# Fitting a minibinder to an iron-molybdenum cofactor biosynthesis domain

The surface this binder covers is a patch of helices and adjoining loops, where isoleucines and alanines lie among lysines and acidic side chains. It belongs to a bacterial dinitrogenase iron-molybdenum cofactor biosynthesis domain-containing protein. The binder, a 71-residue minibinder, meets it with its second and third helices.

Target sequence: MKIALSSSGNTLESELDPRFGRAQNFIVIDTETMAFEVKENVQNLNLPQGAGIQAGKTVADLGVEAVITGNCGPKAFNILEAADVKVIIGINGTVKDAVEKFKTGKLAYAGGPNVEGHWV

Starting binder: SLEEVERLREEVFRLFEELEELSGRIDDPDDRAVVAVVRARARARMRGRYRAARRTLRAGVRFFRRRVAAQ

Predicted complex (target, then binder):
């Protein structure tokens, strides 16, 4: 299964980025092999609006079944939901720890956003 | 079966048509822009499996039906 994780770095030992739309990177990982790639979230920090929409488009285009992040605003969540990408929110720690938790099957998919769009 | 695959293919094409019709009725430009994302992801899944493409399109159609009903 291929999933994405928002990250502040470019390795599995990096921290999750608590922001979905303005995350520095998305780590794309095959949960069976643990092979991963880094997709830079090329959004400029100066983007006035639409970071969540753009990140949602980026993630949907990566071919992942799910995304793990700390916070996800309503516009980002709407794109992911519409595109049939499952969302797991409220996760912190390292990318590797989050992937290991995901593999246990105990993480629940979010039914909605957990923050206002301005904050992520 | 070949018959089942053909039914799935036909349903997928009808869902693409419905997606386009619904998205054209959306006032909010952010919501309207979502159609391109859904379309692209569904097309990519058609190369693999029509069931996965159908699931993607059903999610998109449900999203747009809700938005149209709310405006």
């Amino acid at each position: 299964m291929k999933i994405a994780l928002s990250s502040s770095g470019n390795t599995l030992e990096s921290e999750l980025d608590p922001r979905f739309g303005r995350a520095q990177n998305f780590i794309v990982i095959d949960t069976e092999t643990m092979a991963f790639e880094v997709k830079e979230n090329v959004q400029n920090l100066n983007l006035p609006q639409g970071a969540g929409i753009q990140a949602g488009k980026t993630v949907a285009d990566l071919g992942v079944e799910a995304v793990i992040t700390g916070n996800c605003g309503p516009k980002a969540f709407n794109i992911l939901e519409a595109a049939d990408v499952k969302v797991i929110i409220g996760i912190n720690g390292t990318v590797k720890d989050a992937v290991e938790k995901f593999k246990t099957g105990k993480l629940a998919y979010a039914g909605g956003p957990n923050v206002e769009g301005h904050w992520v | 079966s070949l018959e089942e695959v053909e039914r799935l293919r036909e349903e997928v094409f009808r869902l693409f048509e419905e997606l386009e019709e619904l998205s054209g009725r959306i006032d909010d430009p952010d919501d309207r822009a979502v159609v391109a994302v859904v379309r692209a992801r569904a097309r990519a899944r058609m190369r693999g499996r029509y069931r996965a493409a159908r699931r993607t399109l059903r999610a998109g159609v449900r999203f747009f039906r809700r938005r149209v009903a709310a405006q």

Every structure here, and every verdict on whether a change strengthens, weakens or maintains binding, comes from computation rather than measurement. Each mutant is compared with the reference, meaning the best design so far, which at first is the starting binder.

## 1. T56M

Q: Thr56, in binder helix 3, only grazes the target's Ala82, Ala83 and Asp84. Is complex formation favoured or disfavoured by T56M?

A: Strongly disfavoured, by prediction. The mutant has no reliable modelled position on the target. Methionine is much longer than threonine and may fit poorly beside this stretch. The starting binder remains the reference.

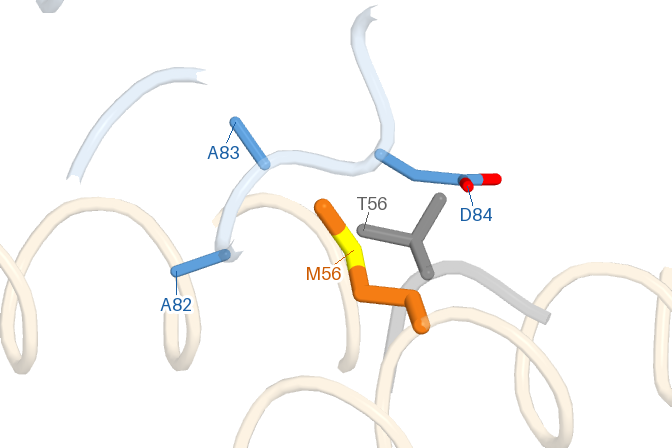
T56M beside target Ala82, Ala83 and Asp84, with the old side chain in gray, the new one in orange and target residues in blue. Dashes in these pictures mark polar contacts in a single prediction; the text goes by what most predictions agree on, which may be fewer bonds.

## 2. R55P

Q: The binder's Arg55, in helix 3, forms salt bridges with target Glu65 and Asp84 and rests against the latter. Does R55P hurt binding?

A: Yes, it is predicted to hurt. Pro55 hardly reaches Asp84, and that target residue also loses its backbone hydrogen bond with binder Arg41 and its salt bridge with binder Arg45. Proline removes a charge suited to these acidic loops and may distort the helix too. Arg55 stays.

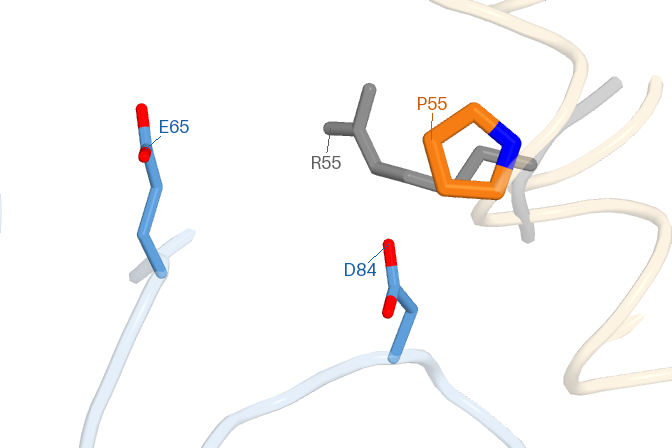
R55P with target Glu65 and Asp84.

## 3. A59L

Q: Ala59 of binder helix 3 sits against target Asp84. If the A59L mutant were built, would it beat the reference at binding?

A: Probably not; it is expected to fall far short, and no convincing complex emerges. Alanine's methyl group presumably lets the helix approach closely, whereas leucine needs more room. The change is dropped.

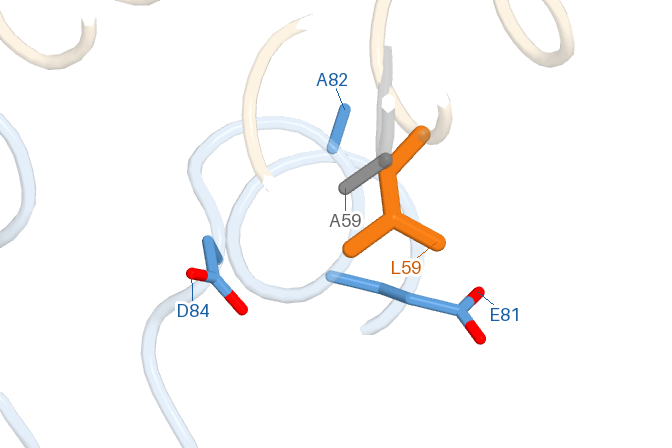
A59L near target Glu81, Ala82 and Asp84.

## 4. D30E

Q: In binder helix 2, Asp30 leans on target Ile53 and forms a salt bridge with target Lys75. Is complex formation favoured or disfavoured by D30E?

A: Favoured, according to the prediction. Glu30 has the same partners, so the contacts alone do not explain the gain. Its extra methylene may let the carboxylate reach the lysine more comfortably. D30E is carried forward in the new reference.

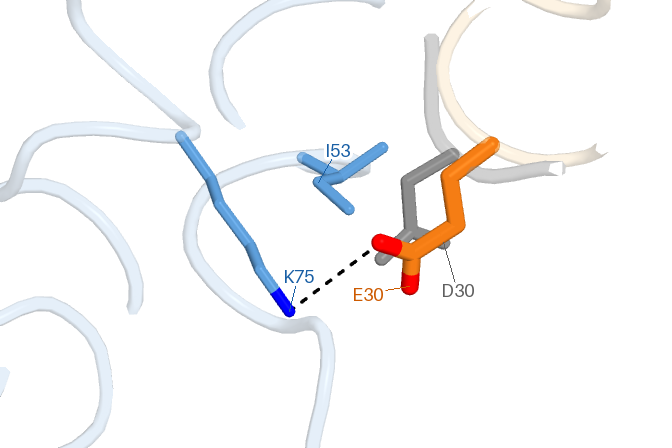
D30E with target Ile53 and Lys75.

## 5. A59I

Q: Binder Ala59 presents its methyl group from helix 3 to target Asp84. Does A59I hurt binding?

A: Yes, predicted binding suffers badly, and the binder cannot be placed with any certainty. Isoleucine branches nearer the backbone than leucine, yet both fail, which suggests that their shared bulk is the problem. The reference keeps alanine.

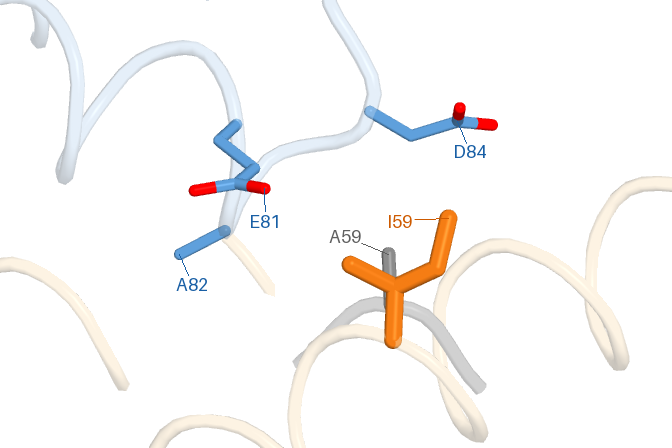
A59I near target Glu81, Ala82 and Asp84.

## 6. V34I

Q: In the reference, Val34 of helix 2 makes only glancing contact with target Ile79 and Ala82. Assuming the V34I mutant were built, would it bind better?

A: Most likely, yes, the prediction says. Ile34 settles against target Ile79, and binder Val38 gains contact with target Ala83, although binder Arg45 loses its salt bridge to target Asp84. One added carbon probably fills this nonpolar patch more completely. The reference becomes D30E/V34I.

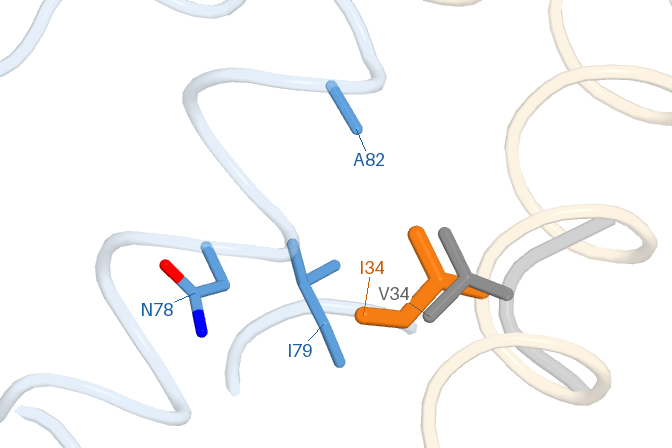
V34I with target Asn78, Ile79 and Ala82.

## 7. R41F

Q: Arg41, in binder helix 2, hydrogen-bonds to the target backbone at Ala60, Val64, Ala83 and Asp84, and lies against both alanines. Is complex formation favoured or disfavoured by R41F?

A: Heavily disfavoured in the computation, with no dependable bound arrangement. Arginine's guanidinium group can donate hydrogen bonds to several backbone carbonyls at once. A phenyl ring cannot, so the change probably removes an anchor. Arg41 is retained.

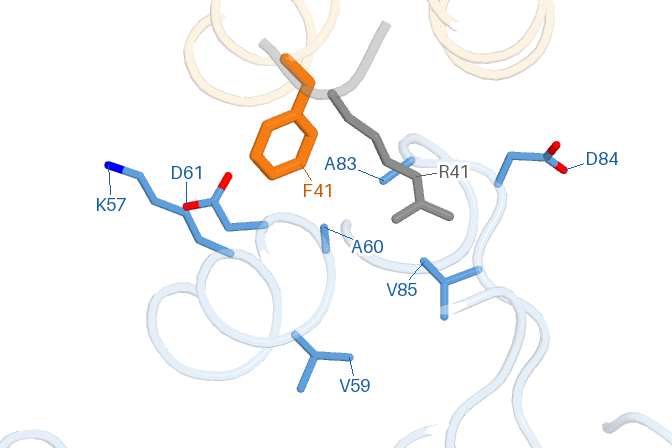
R41F among target Lys57, Val59, Ala60, Asp61, Ala83, Asp84 and Val85.

## 8. F63K

Q: The ring of Phe63, in binder helix 3, covers target Asn78, Glu81 and Ala82. Does F63K hurt binding?

A: Yes, it is predicted to hurt severely, leaving the binding geometry uncertain. Lysine could in principle pair with Glu81, but a thin, charged chain seems a poor substitute for a broad ring lying on the target helix. Phe63 stays.

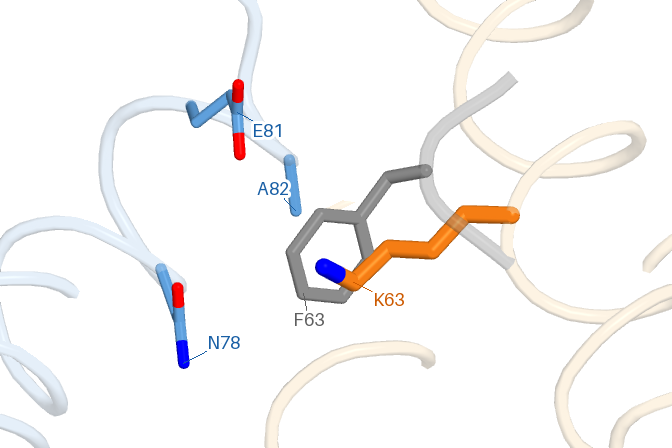
F63K with target Asn78, Glu81 and Ala82.

## 9. T56I

Q: Binder Thr56 skims target Ala82, Ala83 and Asp84 from helix 3. Would a T56I mutant, once built, outdo the reference at binding?

A: Probably not; its computed binding falls far short. Ile56 presses on target Asp84, while binder Arg45, Arg49 and Arg55 all lose their salt bridges to target Glu65. The larger side chain may shift how this mutant sits, though the lost bridges need not be what causes the decline. The reference is unchanged.

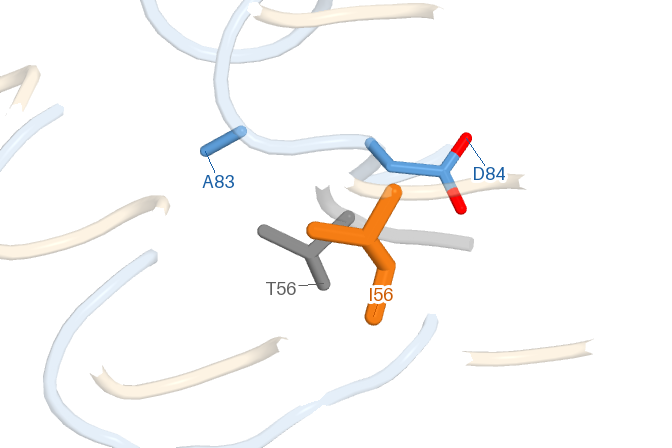
T56I beside target Ala83 and Asp84.

## 10. V38F/G60R/F63K

Q: Binder Val38, in helix 2, contacts target Ala82 and Ala83. In helix 3, Gly60 shares a backbone-to-backbone hydrogen bond with target Ala82, and Phe63 lies over target Asn78, Glu81 and Ala82. Is complex formation favoured or disfavoured by V38F/G60R/F63K?

A: Strongly disfavoured, as modelled, and no credible complex is found. Larger residues at binder positions 38 and 60 might crowd target Ala82, but F63K is very damaging alone, so their effects cannot be separated out. None is kept.

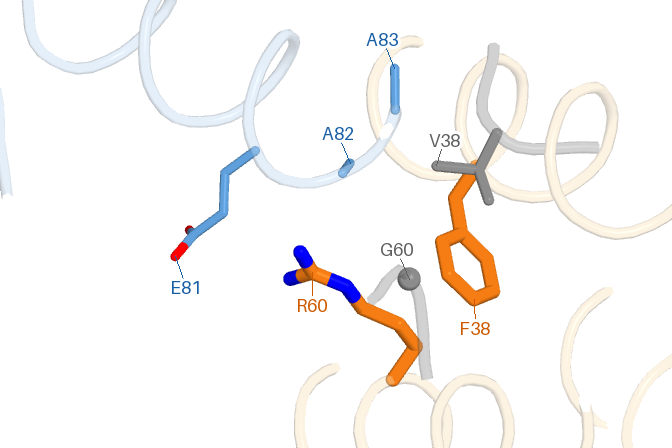
V38F and G60R with target Glu81, Ala82 and Ala83.

## 11. V37M/T56R/F63K

Q: Val37 in binder helix 2 rests on target Lys57. In helix 3, Thr56 brushes target Ala82, Ala83 and Asp84, while Phe63 covers target Asn78, Glu81 and Ala82. Does V37M/T56R/F63K hurt binding?

A: Yes, the predicted loss is large, and the binder's placement is unresolved. Losing the Phe63 ring could be enough to explain this. The other two changes fail to rescue it, and all three are discarded.

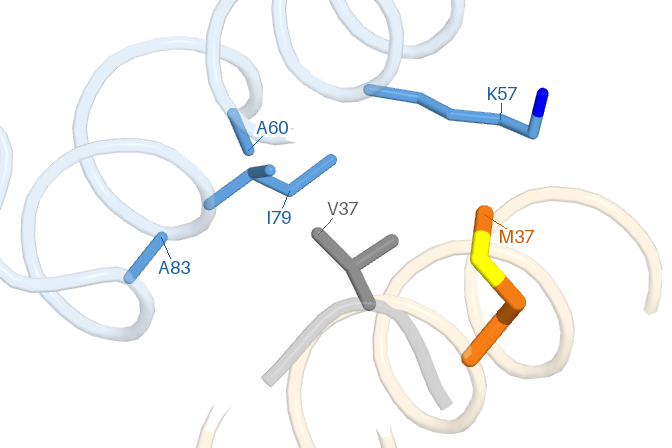
V37M with target Lys57, Ala60, Ile79 and Ala83.

## 12. V37E

Q: Binder Val37, in helix 2, lies alongside target Lys57. If the V37E mutant were made, would it bind better than the reference?

A: Probably not; it is predicted to be far weaker, with no trustworthy bound structure. An acid beside a lysine looks attractive, but target Ala60, Ile79 and Ala83 are also nearby. Burying a charge among them probably costs more than a salt bridge could repay. Valine remains.

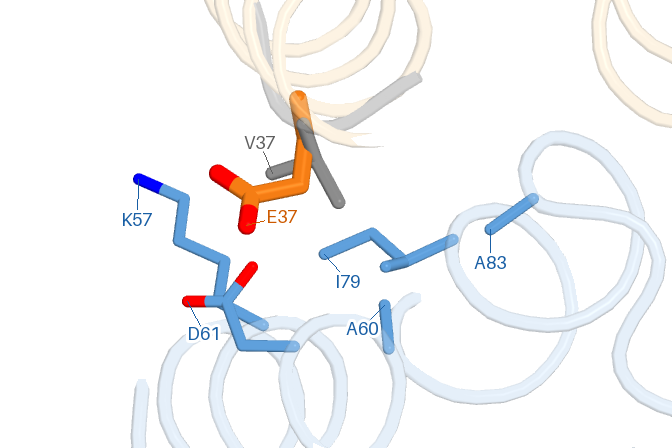
V37E among target Lys57, Ala60, Asp61, Ile79 and Ala83.

## 13. E30K

Q: Glu30 of binder helix 2 touches target Ile53 and Lys75, forming a salt bridge with the lysine. Is complex formation favoured or disfavoured by E30K?

A: Disfavoured, by prediction. Lys30 keeps only a faint contact with Ile53, the salt bridge disappears, and binder Val38 no longer rests on target Ala83. Since both aspartate and glutamate pair with Lys75, this position appears to need a negative charge. Glu30 stays.

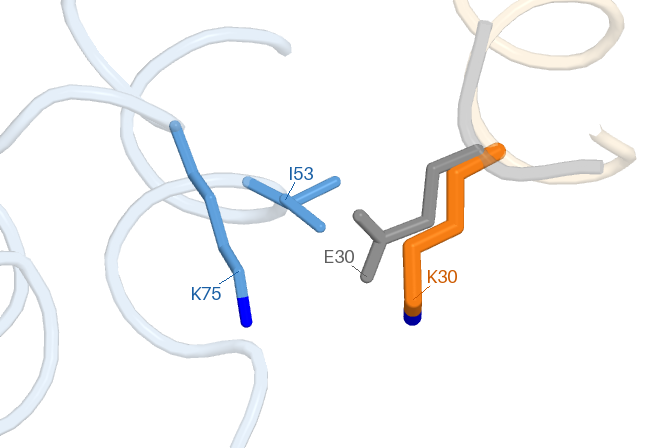
E30K with target Ile53 and Lys75.

## 14. I34E

Q: Ile34, in binder helix 2, nestles against target Ile79. Does I34E hurt binding?

A: Yes, computed binding drops sharply, and no well-defined complex results. A carboxylate would probably have to shed water to face the nonpolar Ile79. Together with isoleucine's advantage over valine, this points to a hydrophobic site. The reference keeps Ile34.

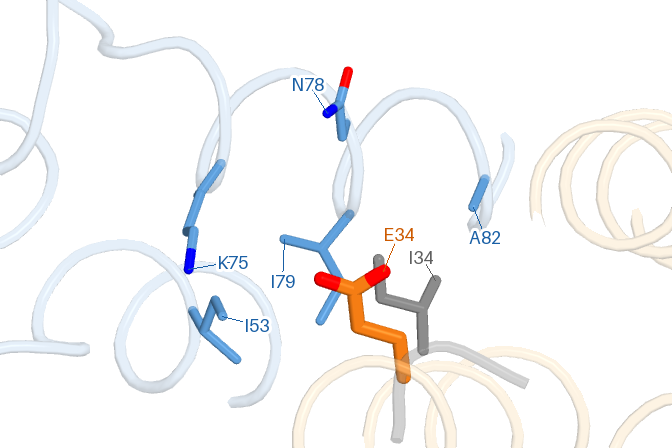
I34E among target Ile53, Lys75, Asn78, Ile79 and Ala82.

## 15. A59R

Q: Ala59 in binder helix 3 abuts the target's acidic Asp84. Assuming the A59R mutant were built, would it beat the reference at binding?

A: Probably not; it is expected to trail far behind, and its position on the target is in doubt. Arginine offers a complementary charge but fails as leucine and isoleucine do, so space seems to matter more than charge here. Ala59 is retained.

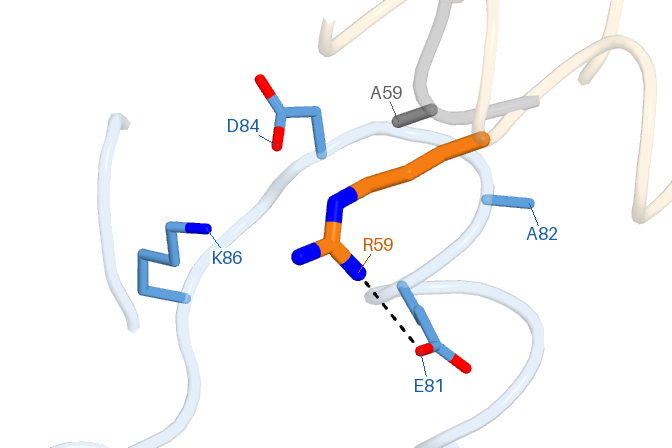
A59R near target Glu81, Ala82, Asp84 and Lys86.

## 16. E17P/A33I/T56I

Q: The binder's Glu17 (helix 1) and Ala33 (helix 2) have no lasting contact with the target, and Thr56 (helix 3) just grazes target Ala82, Ala83 and Asp84. Is complex formation favoured or disfavoured by E17P/A33I/T56I?

A: Favoured, in the prediction. Pro17 stays off the interface, Ile33 lightly touches target Ile53, Gln54, Lys57 and Ile79, and Ile56 grazes the same residues as threonine. Binder Arg45, Arg49 and Arg55 again lose their salt bridges to target Glu65, so those appear dispensable.

Because T56I alone does badly, E17P, A33I or both must make the difference. Ile33 may extend the nonpolar face, but no mutant isolates it, and such light contacts do not fully explain the gain. All three changes enter the reference.

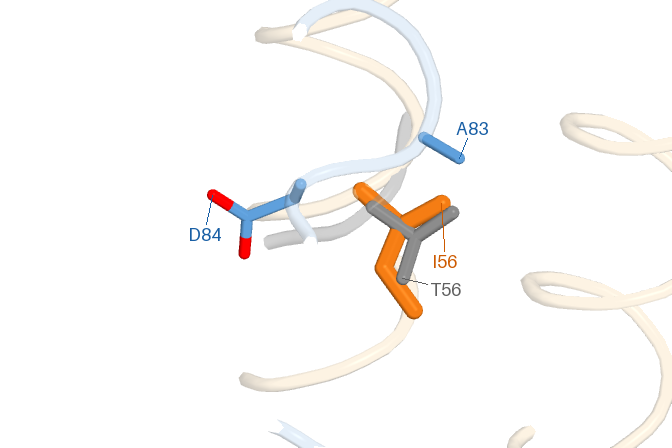
T56I with target Ala83 and Asp84.

## 17. Y50P

Q: Tyr50, in binder helix 3, has no consistent partner on the target. Does Y50P hurt binding?

A: No, predicted binding is essentially unchanged. Pro50 does not engage the target either, which probably explains the tolerance. With nothing gained, the reference keeps tyrosine.

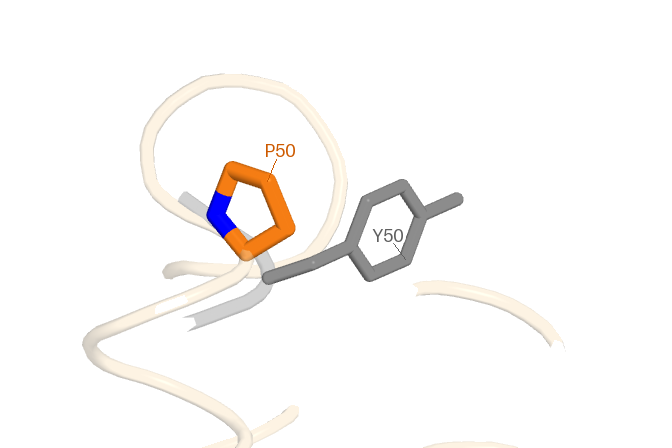
Y50P, with no target residue near enough to be drawn.

## What this target wants from a binder

The best design overall is D30E/V34I with E17P/A33I/T56I added. It is predicted to bind far better than the starting binder, and its interface is modelled with confidence.

Final binder: SLEEVERLREEVFRLFPELEELSGRIDDPEDRIIVAVVRARARARMRGRYRAARRILRAGVRFFRRRVAAQ

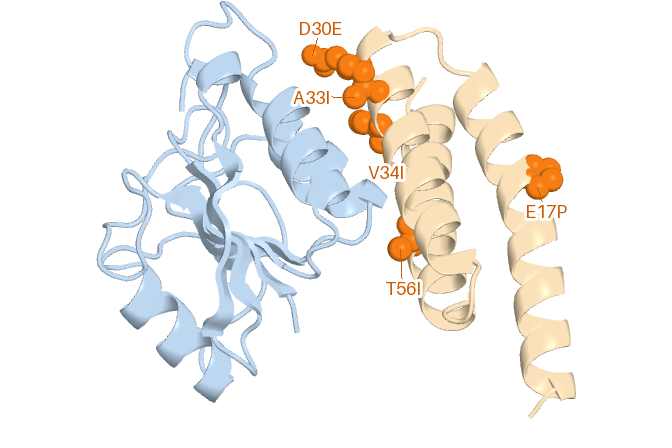
The whole final complex, with the target in pale blue, the binder in pale orange and side chains that differ from the start as orange spheres.

Along binder helix 2, the predictions favour a nonpolar strip between two charged anchors. Ile34, Val37 and Val38 together cover target Ile53, Lys57, Ile79, Ala82 and Ala83. At one end, Glu30 pairs with target Lys75, doing better than aspartate or lysine. At the other, Arg41 hydrogen-bonds to the target backbone.

Along helix 3, they favour Arg55 paired with target Asp84, a small Ala59 against the same residue, and the Phe63 ring over target Asn78 and Ala82. Binder Gly60 hydrogen-bonds to the backbone of target Ala82, and binder Arg66 pairs with target Glu81, although neither position is tested alone.

The predictions argue against glutamate at binder positions 34 and 37, lysine at 30 and 63, phenylalanine at 41, proline at 55 and bulk at 59. Position 56 depends on context: methionine and isoleucine each fare badly as single changes, yet isoleucine is accepted alongside Pro17 and Ile33. An opposite charge nearby on the target is not reason enough to replace a snug nonpolar side chain, as positions 37, 59 and 63 all suggest.